Mutating a helical minibinder against a DUF6922 domain

The target, a DUF6922 domain-containing protein from Bacteroidota: MHKGSHFIRSINPHLFWDVDISRLDAFRSRRLVIERVFSLGNTDEIRRVLKFYGKEEIIHILTNLNYLDKKTLNFAATLLHVPKEKFKCTIRKQSTPPHWDY

The starting binder: SKREKYIKELKAMIRTLKKMLKKVKDKELRRKIRNFIELVEEVLKRIENGEVSEEDAEDVVDKSSNNLYRLKILYKRYMKSQQ

Predicted starting complex, target first:
Amino acid sequence: MHKGSHFIRSINPHLFWDVDISRLDAFRSRRLVIERVFSLGNTDEIRRVLKFYGKEEIIHILTNLNYLDKKTLNFAATLLHVPKEKFKCTIRKQSTPPHWDY
Amino acid sequence: SKREKYIKELKAMIRTLKKMLKKVKDKELRRKIRNFIELVEEVLKRIENGEVSEEDAEDVVDKSSNNLYRLKILYKRYMKSQQ
């Protein structure tokens, strides 16, 4: 809990404009945190989530999102050395943007 | 080719970041610059190895360029504070 709270405070709160940041938990909210940082965060924040969650967990989360914008998907696939066909959202139509458990 | 252009752009970003790193003493700003270098080197490696389409490489360069621009704002403020 304390490590998670510290980590959350180290990320730009403007990335989470649509939620109460005081309720954001690094573990429970990891899908939101990872998606938001990869989509809108800077390179330092991307490296910090990689270090905090680990590469394998981030690959697992990102590849199982129902939606990920084209630029973020292409960047993540390149950075993480993961084929684009592994991403759930490239296999299917992106008919519903992710609006997950906050 | 467009691929060669993107490779040159990423390499230029790394050179710029390394020059910036030489001038910065602040621990936190140095960490941000080093993290950027490591990230760009990884994506550059994938593009150089032919593992990335030209369209994907364009997206990678665009995202990296936007992030570099934002980092340069912090760097400029730091350098001004050292005068």
């Amino acid at each position: 809990m304390h490590k998670g709270s510290h980590f959350i405070r180290s990320i730009n709160p403007h990335l989470f404009w649509d939620v109460d940041i005081s309720r954001l938990d690094a573990f429970r909210s990891r899908r939101l945190v990872i998606e938001r940082v990869f989509s809108l965060g800077n390179t330092d924040e991307i490296r910090r989530v990689l270090k905090f969650y680990g590469k394998e967990e981030i690959i697992h989360i990102l590849t199982n999102l129902n939606y990920l914008d084209k630029k973020t998907l292409n960047f993540a696939a390149t950075l993480l050395h993961v084929p684009k066909e592994k991403f759930k959202c490239t296999i299917r139509k992106q008919s519903t943007p992710p609006h997950w458990d906050y | 080719s467009k691929r060669e252009k993107y490779i040159k752009e990423l390499k230029a970003m790394i050179r710029t970041l390394k020059k910036m790193l030489k001038k910065v003493k602040d621990k936190e700003l140095r960490r941000k610059i080093r993290n950027f270098i490591e990230l760009v080197e990884e994506v550059l490696k994938r593009i150089e190895n032919g593992e990335v389409s030209e369209e994907d490489a364009e997206d990678v360069v665009d995202k990296s360029s936007n992030n570099l621009y934002r980092l340069k704002i912090l760097y400029k403020r730091y350098m001004k504070s050292q005068q």

The site is mostly helical. The target's Ile46, Phe75 and Leu79 offer nonpolar surface alongside Thr43 and Thr78, while Asp44, Arg47, Lys70, Lys71 and Lys84 supply charge. The binder meets it with its second and third helices and the loop between them. Every structure and binding effect described here, however plausible, is computed and has not been measured. Each mutant is built on and compared with the reference, the best design up to that point.

1. In the binder's second helix, Arg46 rests against the target's Thr78 and His81 and hydrogen-bonds to the histidine. Is p.Arg46Lys predicted to make this a weaker binder? Yes, weaker. The mutant cannot be placed on the target with confidence, so its contacts are unknown. Lysine keeps the charge, which tentatively suggests that arginine's reach or its flat, hydrogen-bonding tip matters here.

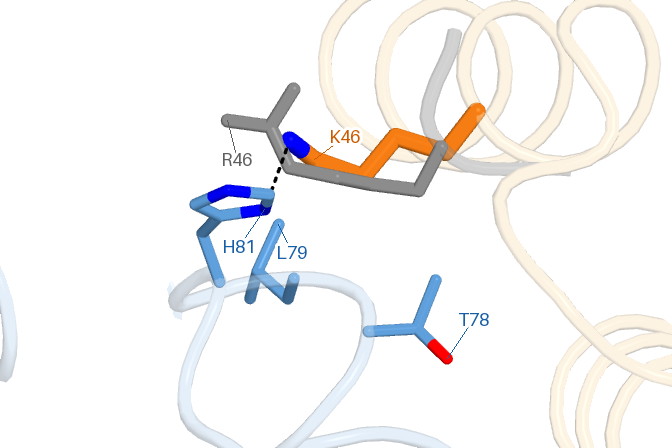
The site of p.Arg46Lys with the target's Thr78, Leu79 and His81; in the close-ups, the old side chain is gray, the new one orange and target residues blue. The close-ups each come from a single predicted structure, whose polar contacts are dashed; a bond that most other predictions lack is treated as absent in the text.

2. Asn67, in the binder's third helix, lies against the target's Thr43. Does p.Asn67Leu leave the predicted affinity as it was? No, affinity increases greatly. Leu67 touches the target's Asn42 as well as Thr43, and the binder's Asp59 and Asp62 make additional contact around the target's Lys70, Lys71 and Asn74. A nonpolar side chain is probably easier to bury here than an amide, and may seat the whole helix better. This mutant becomes the reference.

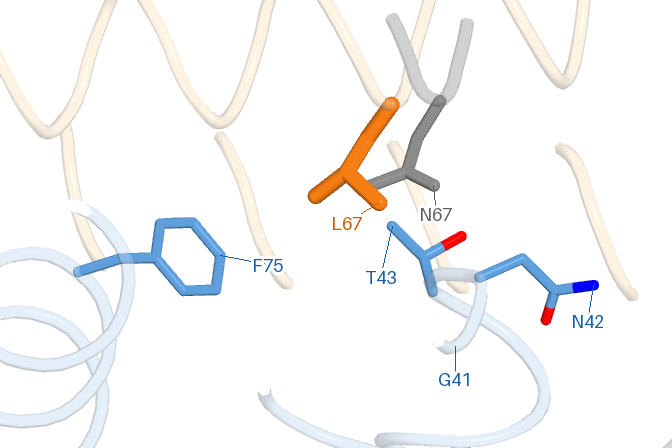
The p.Asn67Leu mutation with the target's Gly41, Asn42, Thr43 and Phe75.

3. The ring of Phe36, in the binder's second helix, also sits against the target's Thr43. How does p.Phe36Gly compare with the reference in predicted affinity? It outperforms the reference. Gly36 itself hardly reaches Thr43, but the backbone of the binder's Lys32 now hydrogen-bonds to that threonine, Asn35 settles against it, and Leu67 reaches the target's Ile46. The ring may have been holding the surfaces apart, enough to outweigh glycine's usual cost in a helix. The mutation is carried forward alongside Leu67.

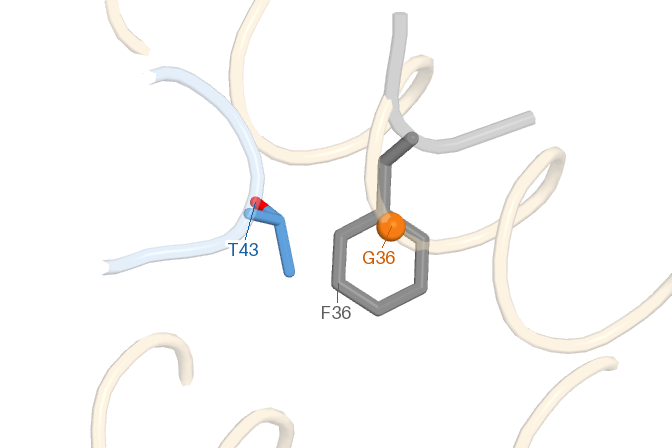
The p.Phe36Gly mutation beside the target's Thr43.

4. Asp56, in the binder's third helix, hydrogen-bonds to the target's Asn74 and forms a salt bridge with Lys84, lying close against both. Should we expect p.Asp56Trp to leave binding intact, or change it? The prediction is a large change for the worse. Trp56 touches the target's Asn74, Ala77 and Lys84 and hydrogen-bonds to Asn74 and Thr78, but the salt bridge with Lys84 is gone. Although the binder's Glu55 picks up one with the target's Lys70, a small acid seems to suit this polar spot much better than a bulky ring.

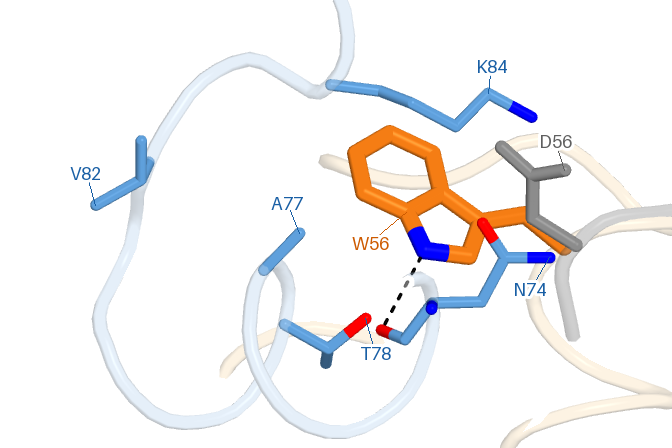
The p.Asp56Trp mutation with the target's Asn74, Ala77, Thr78, Val82 and Lys84.

5. From the binder's second helix, Asn35 contacts the target's Thr43 and Arg47 and hydrogen-bonds to Asp44. Does p.Asn35Arg damage binding in the model? It does; binding suffers. Arg35 touches all of these residues, but loses the hydrogen bond and brings its positive charge near the target's Arg47. That repulsion probably outweighs any attraction to Asp44.

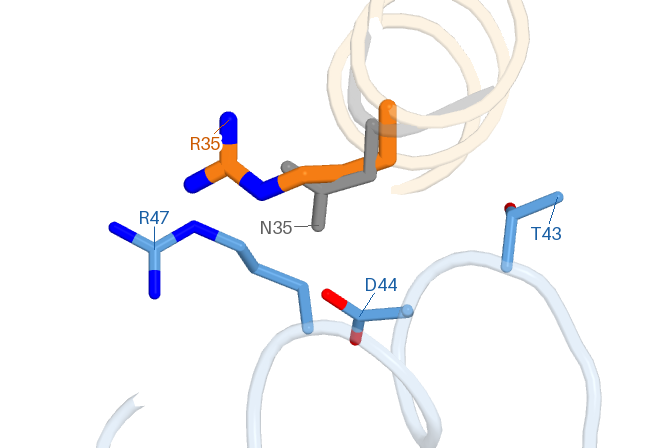
The p.Asn35Arg mutation with the target's Thr43, Asp44 and Arg47.

6. Glu51, in the binder's loop, only grazes the target's His81 in the current reference. Suppose p.Glu51Tyr were introduced: what would happen to predicted binding? Probably little change at all. Tyr51 leans on His81, and the binder's Asn35 gains contact with the target's Asp44 and a hydrogen bond to Arg47. These additions bring no clear benefit, perhaps because the ring lies at the rim of the site. The reference keeps Glu51.

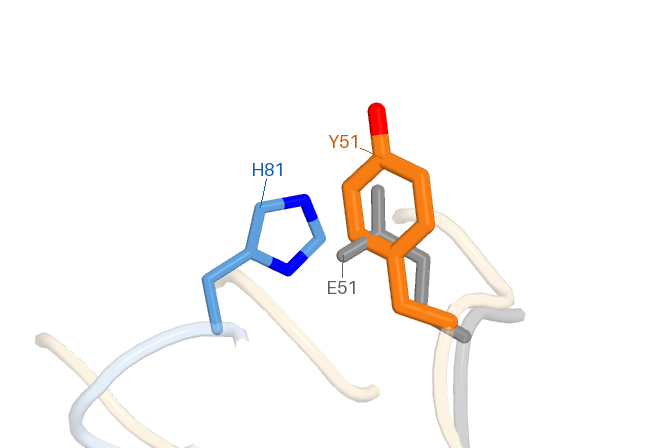
The p.Glu51Tyr mutation beside the target's His81.

7. Glu38, in the binder's second helix, forms a salt bridge with the target's Arg47. Is p.Glu38Ser expected to weaken the binder? No, predicted binding is essentially unchanged. The short serine scarcely reaches Arg47, so the bridge appears dispensable, as ion pairs exposed to water often are. With nothing gained, Glu38 stays.

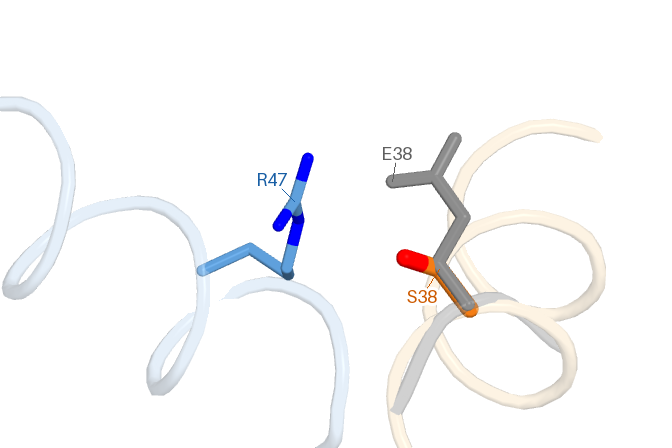
The p.Glu38Ser mutation beside the target's Arg47.

8. Leu71, in the binder's third helix, makes only glancing contact with the target's Thr43. Does p.Leu71Gln leave the computed affinity intact? No, affinity drops. Gln71 is just as peripheral, but the binder's Lys32 and Asn35 lose their hold on Thr43, even as Asn35 gains a hydrogen bond to the target's Arg47. The effect looks indirect: leucine may help keep the binder's helices in position.

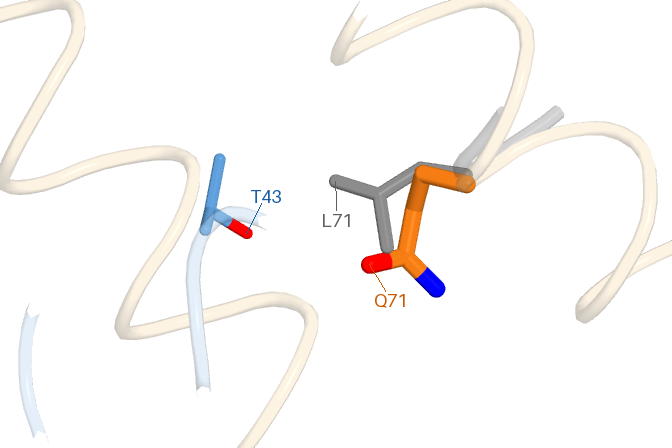
The p.Leu71Gln mutation near the target's Thr43.

9. Asp59, in the binder's third helix, nestles against the target's Lys70, Lys71 and Asn74, with a salt bridge to Lys70 and a hydrogen bond to Asn74. How does the predicted affinity of p.Asp59Glu compare with that of the reference? It falls short. Glu59 keeps the same neighbors and the salt bridge, but neither it nor the binder's Asp56 now hydrogen-bonds to Asn74, which the binder's Val60 comes to touch. The extra methylene probably spoils a polar arrangement that depends on length as well as charge.

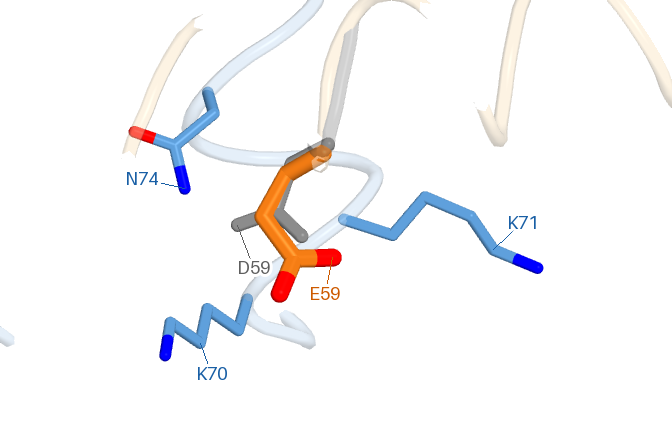
The p.Asp59Glu mutation with the target's Lys70, Lys71 and Asn74.

10. The binder's Leu67 at this stage contacts the target's Asn42, Thr43, Ile46 and Phe75. Should p.Leu67Thr be expected to preserve binding, or alter it? Alter it, and the modelled result is much worse. Thr67 retains Asn42 and Thr43 but misses the nonpolar Ile46 and Phe75. The binder's Lys32 and Asn35 also let go of Thr43, and its Arg70 loses a hydrogen bond to the backbone of the target's Gly41. Threonine seems too short and polar to anchor this end of the interface.

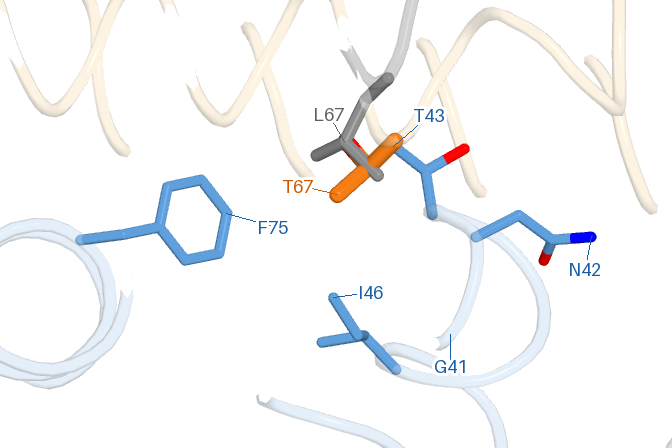
The p.Leu67Thr mutation with the target's Gly41, Asn42, Thr43, Ile46 and Phe75.

11. Lys63, in the binder's third helix, lies along the target's Phe75 and hydrogen-bonds to Thr72 and to the backbone of Phe38 and Ser39. Is p.Lys63Trp predicted to damage binding? It is; binding suffers badly. Trp63 contacts the target's Ile46 and Phe75 but makes none of those hydrogen bonds, and the binder's Leu67 loses touch with Asn42, Ile46 and Phe75. The broad indole probably crowds the leucine while leaving the target's polar groups without a partner.

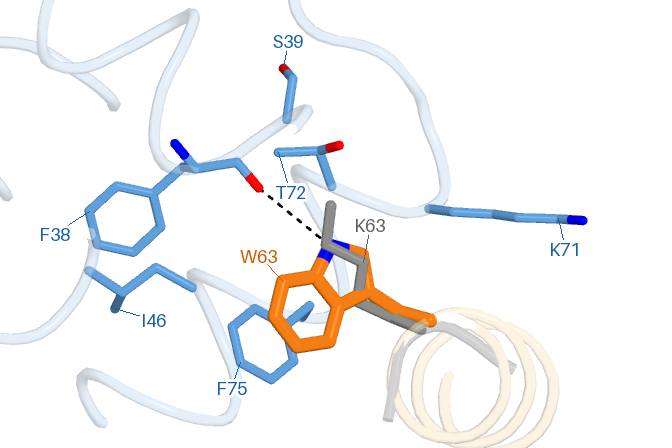
The p.Lys63Trp mutation with the target's Phe38, Ser39, Ile46, Lys71, Thr72 and Phe75.

12. Lys2, at the start of the binder's first helix, has no lasting contact with the target. If p.Lys2Asn were introduced, what would the model show for binding? Little change. Asn2 finds no consistent partner either, as might be expected for a position away from the interface. The reference stays as it is.

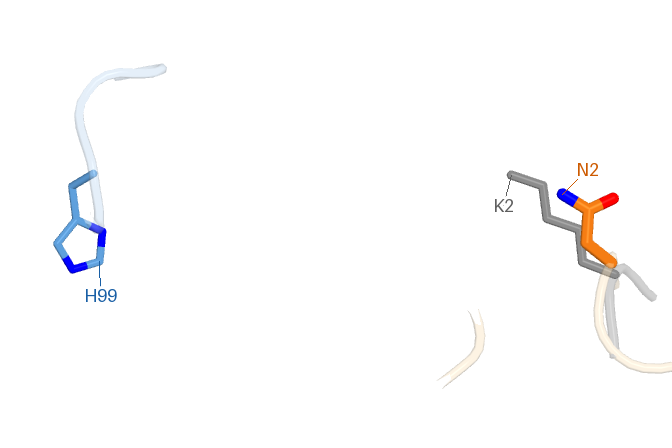
The p.Lys2Asn mutation, drawn with the target's His99.

13. The binder's Leu67 still sits among the target's Asn42, Thr43, Ile46 and Phe75. Does p.Leu67Gln make for a weaker binder in the prediction? Yes, much weaker. Gln67 touches only Asn42 and Thr43. The binder's Lys32 and Asn35 again slip off Thr43, and a new contact between its Glu38 and the target's Arg47 does not compensate. Glutamine has ample length, so together with the asparagine and threonine results, this points to a need for nonpolar character.

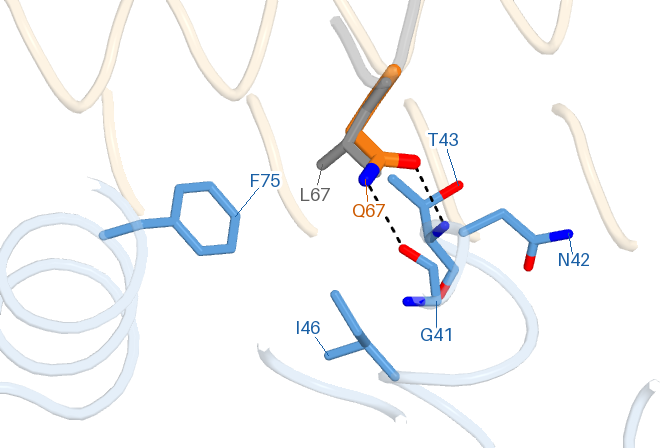
The p.Leu67Gln mutation with the target's Gly41, Asn42, Thr43, Ile46 and Phe75.

14. The binder's Lys63 runs beside the target's Phe75, hydrogen-bonding to Thr72 and the backbone of Phe38 and Ser39. Does p.Lys63Tyr leave the modelled affinity where it was? No, affinity increases. Tyr63 fits against the target's Ile46, Thr72 and Phe75 and keeps a hydrogen bond to the Phe38 backbone, while the binder's Leu67 gives up its contact with Phe75. Tyrosine seems to combine what lysine and tryptophan each offer, a polar tip and a nonpolar ring, with less bulk than the indole. This mutant becomes the reference.

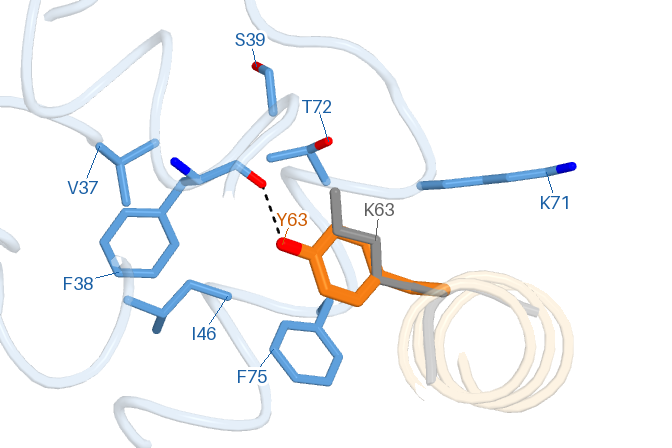
The p.Lys63Tyr mutation with the target's Val37, Phe38, Ser39, Ile46, Lys71, Thr72 and Phe75.

15. With Tyr63 beside it, the binder's Leu67 contacts the target's Thr43 and Ile46. How does p.Leu67Thr compare in predicted affinity with this new reference? It falls far short. Thr67 touches only Thr43, and the binder's Lys32 loses its salt bridge with the target's Asp44, although Asn35 gains contact there. Tyrosine's own contact with Ile46 apparently cannot substitute for the leucine.

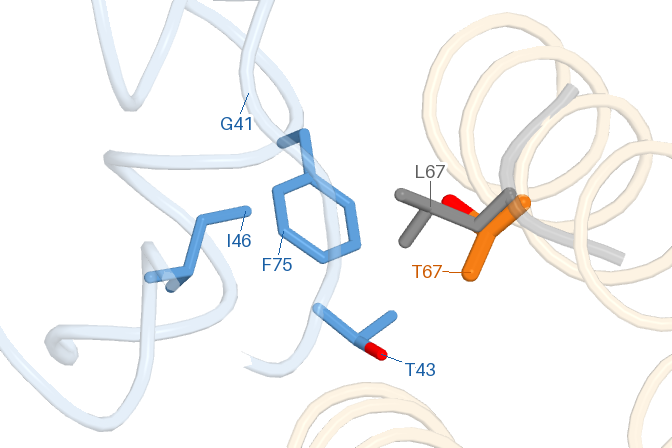
The p.Leu67Thr mutation in the Tyr63 background, with the target's Gly41, Thr43, Ile46 and Phe75.

16. Val52, in the binder's loop, rests on the target's Thr78. Should we expect p.Val52Ile to leave binding intact, or change it? Leave it about as it was, by the prediction. Ile52 meets the same threonine, while the binder's Glu51 loses a hydrogen bond it makes to the target's His81 in this reference. There seems to be room for the extra carbon but no reward for it, and Val52 stays.

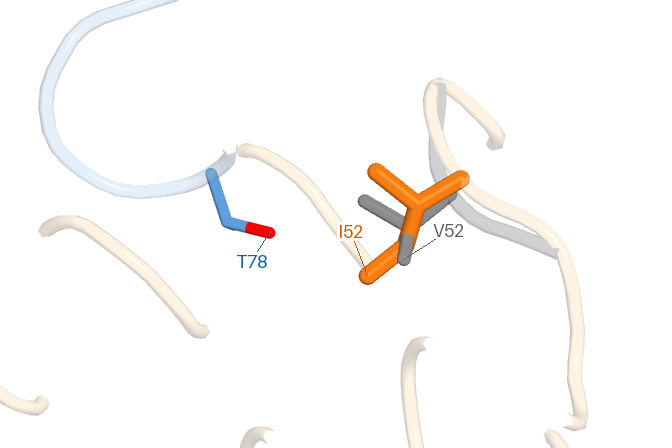
The p.Val52Ile mutation beside the target's Thr78.

The best design overall is mutant 14, which carries p.Phe36Gly, p.Lys63Tyr and p.Asn67Leu. It is predicted to bind far better than the starting binder, and its interface is modelled with confidence.

Its sequence: SKREKYIKELKAMIRTLKKMLKKVKDKELRRKIRNGIELVEEVLKRIENGEVSEEDAEDVVDYSSNLLYRLKILYKRYMKSQQ

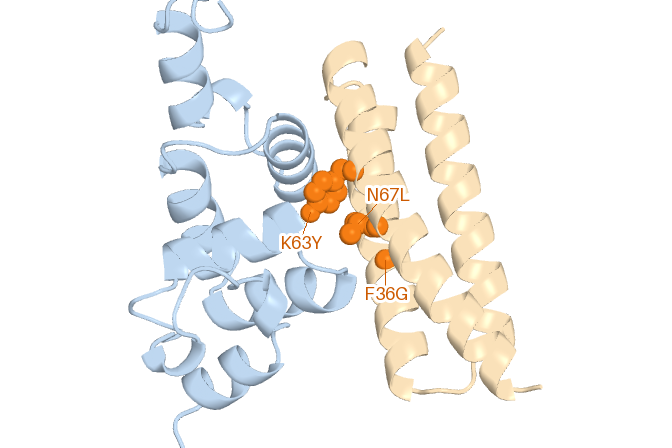
The whole final complex, with the target pale blue, the binder pale orange and the side chains that differ from the start shown as orange spheres.

The predictions favor a binder that covers the target's Thr43, Ile46 and Phe75 closely. Binder position 67 does best with nonpolar leucine, and far worse with asparagine, threonine or glutamine. Position 63 favors tyrosine, whose ring covers nonpolar surface while its hydroxyl can reach the target's backbone. At position 36, glycine beats phenylalanine, apparently by making room for Thr43, and leucine at 71 seems to support this arrangement indirectly. The binder's Leu39, Val43 and Val60 extend the nonpolar contact toward the target's Thr78 and Leu79, though their importance is untested.

Around that center, the predictions favor aspartates at binder positions 56 and 59, facing the target's Asn74 and nearby lysines, asparagine at 35 and, less certainly, arginine at 46. Positions 2, 38, 51 and 52 tolerate the mutations tried. The changes to avoid are tryptophan at 56 or 63, a longer acid at 59, a positive charge at 35 beside the target's Arg47, and a polar side chain in place of Leu67 or Leu71.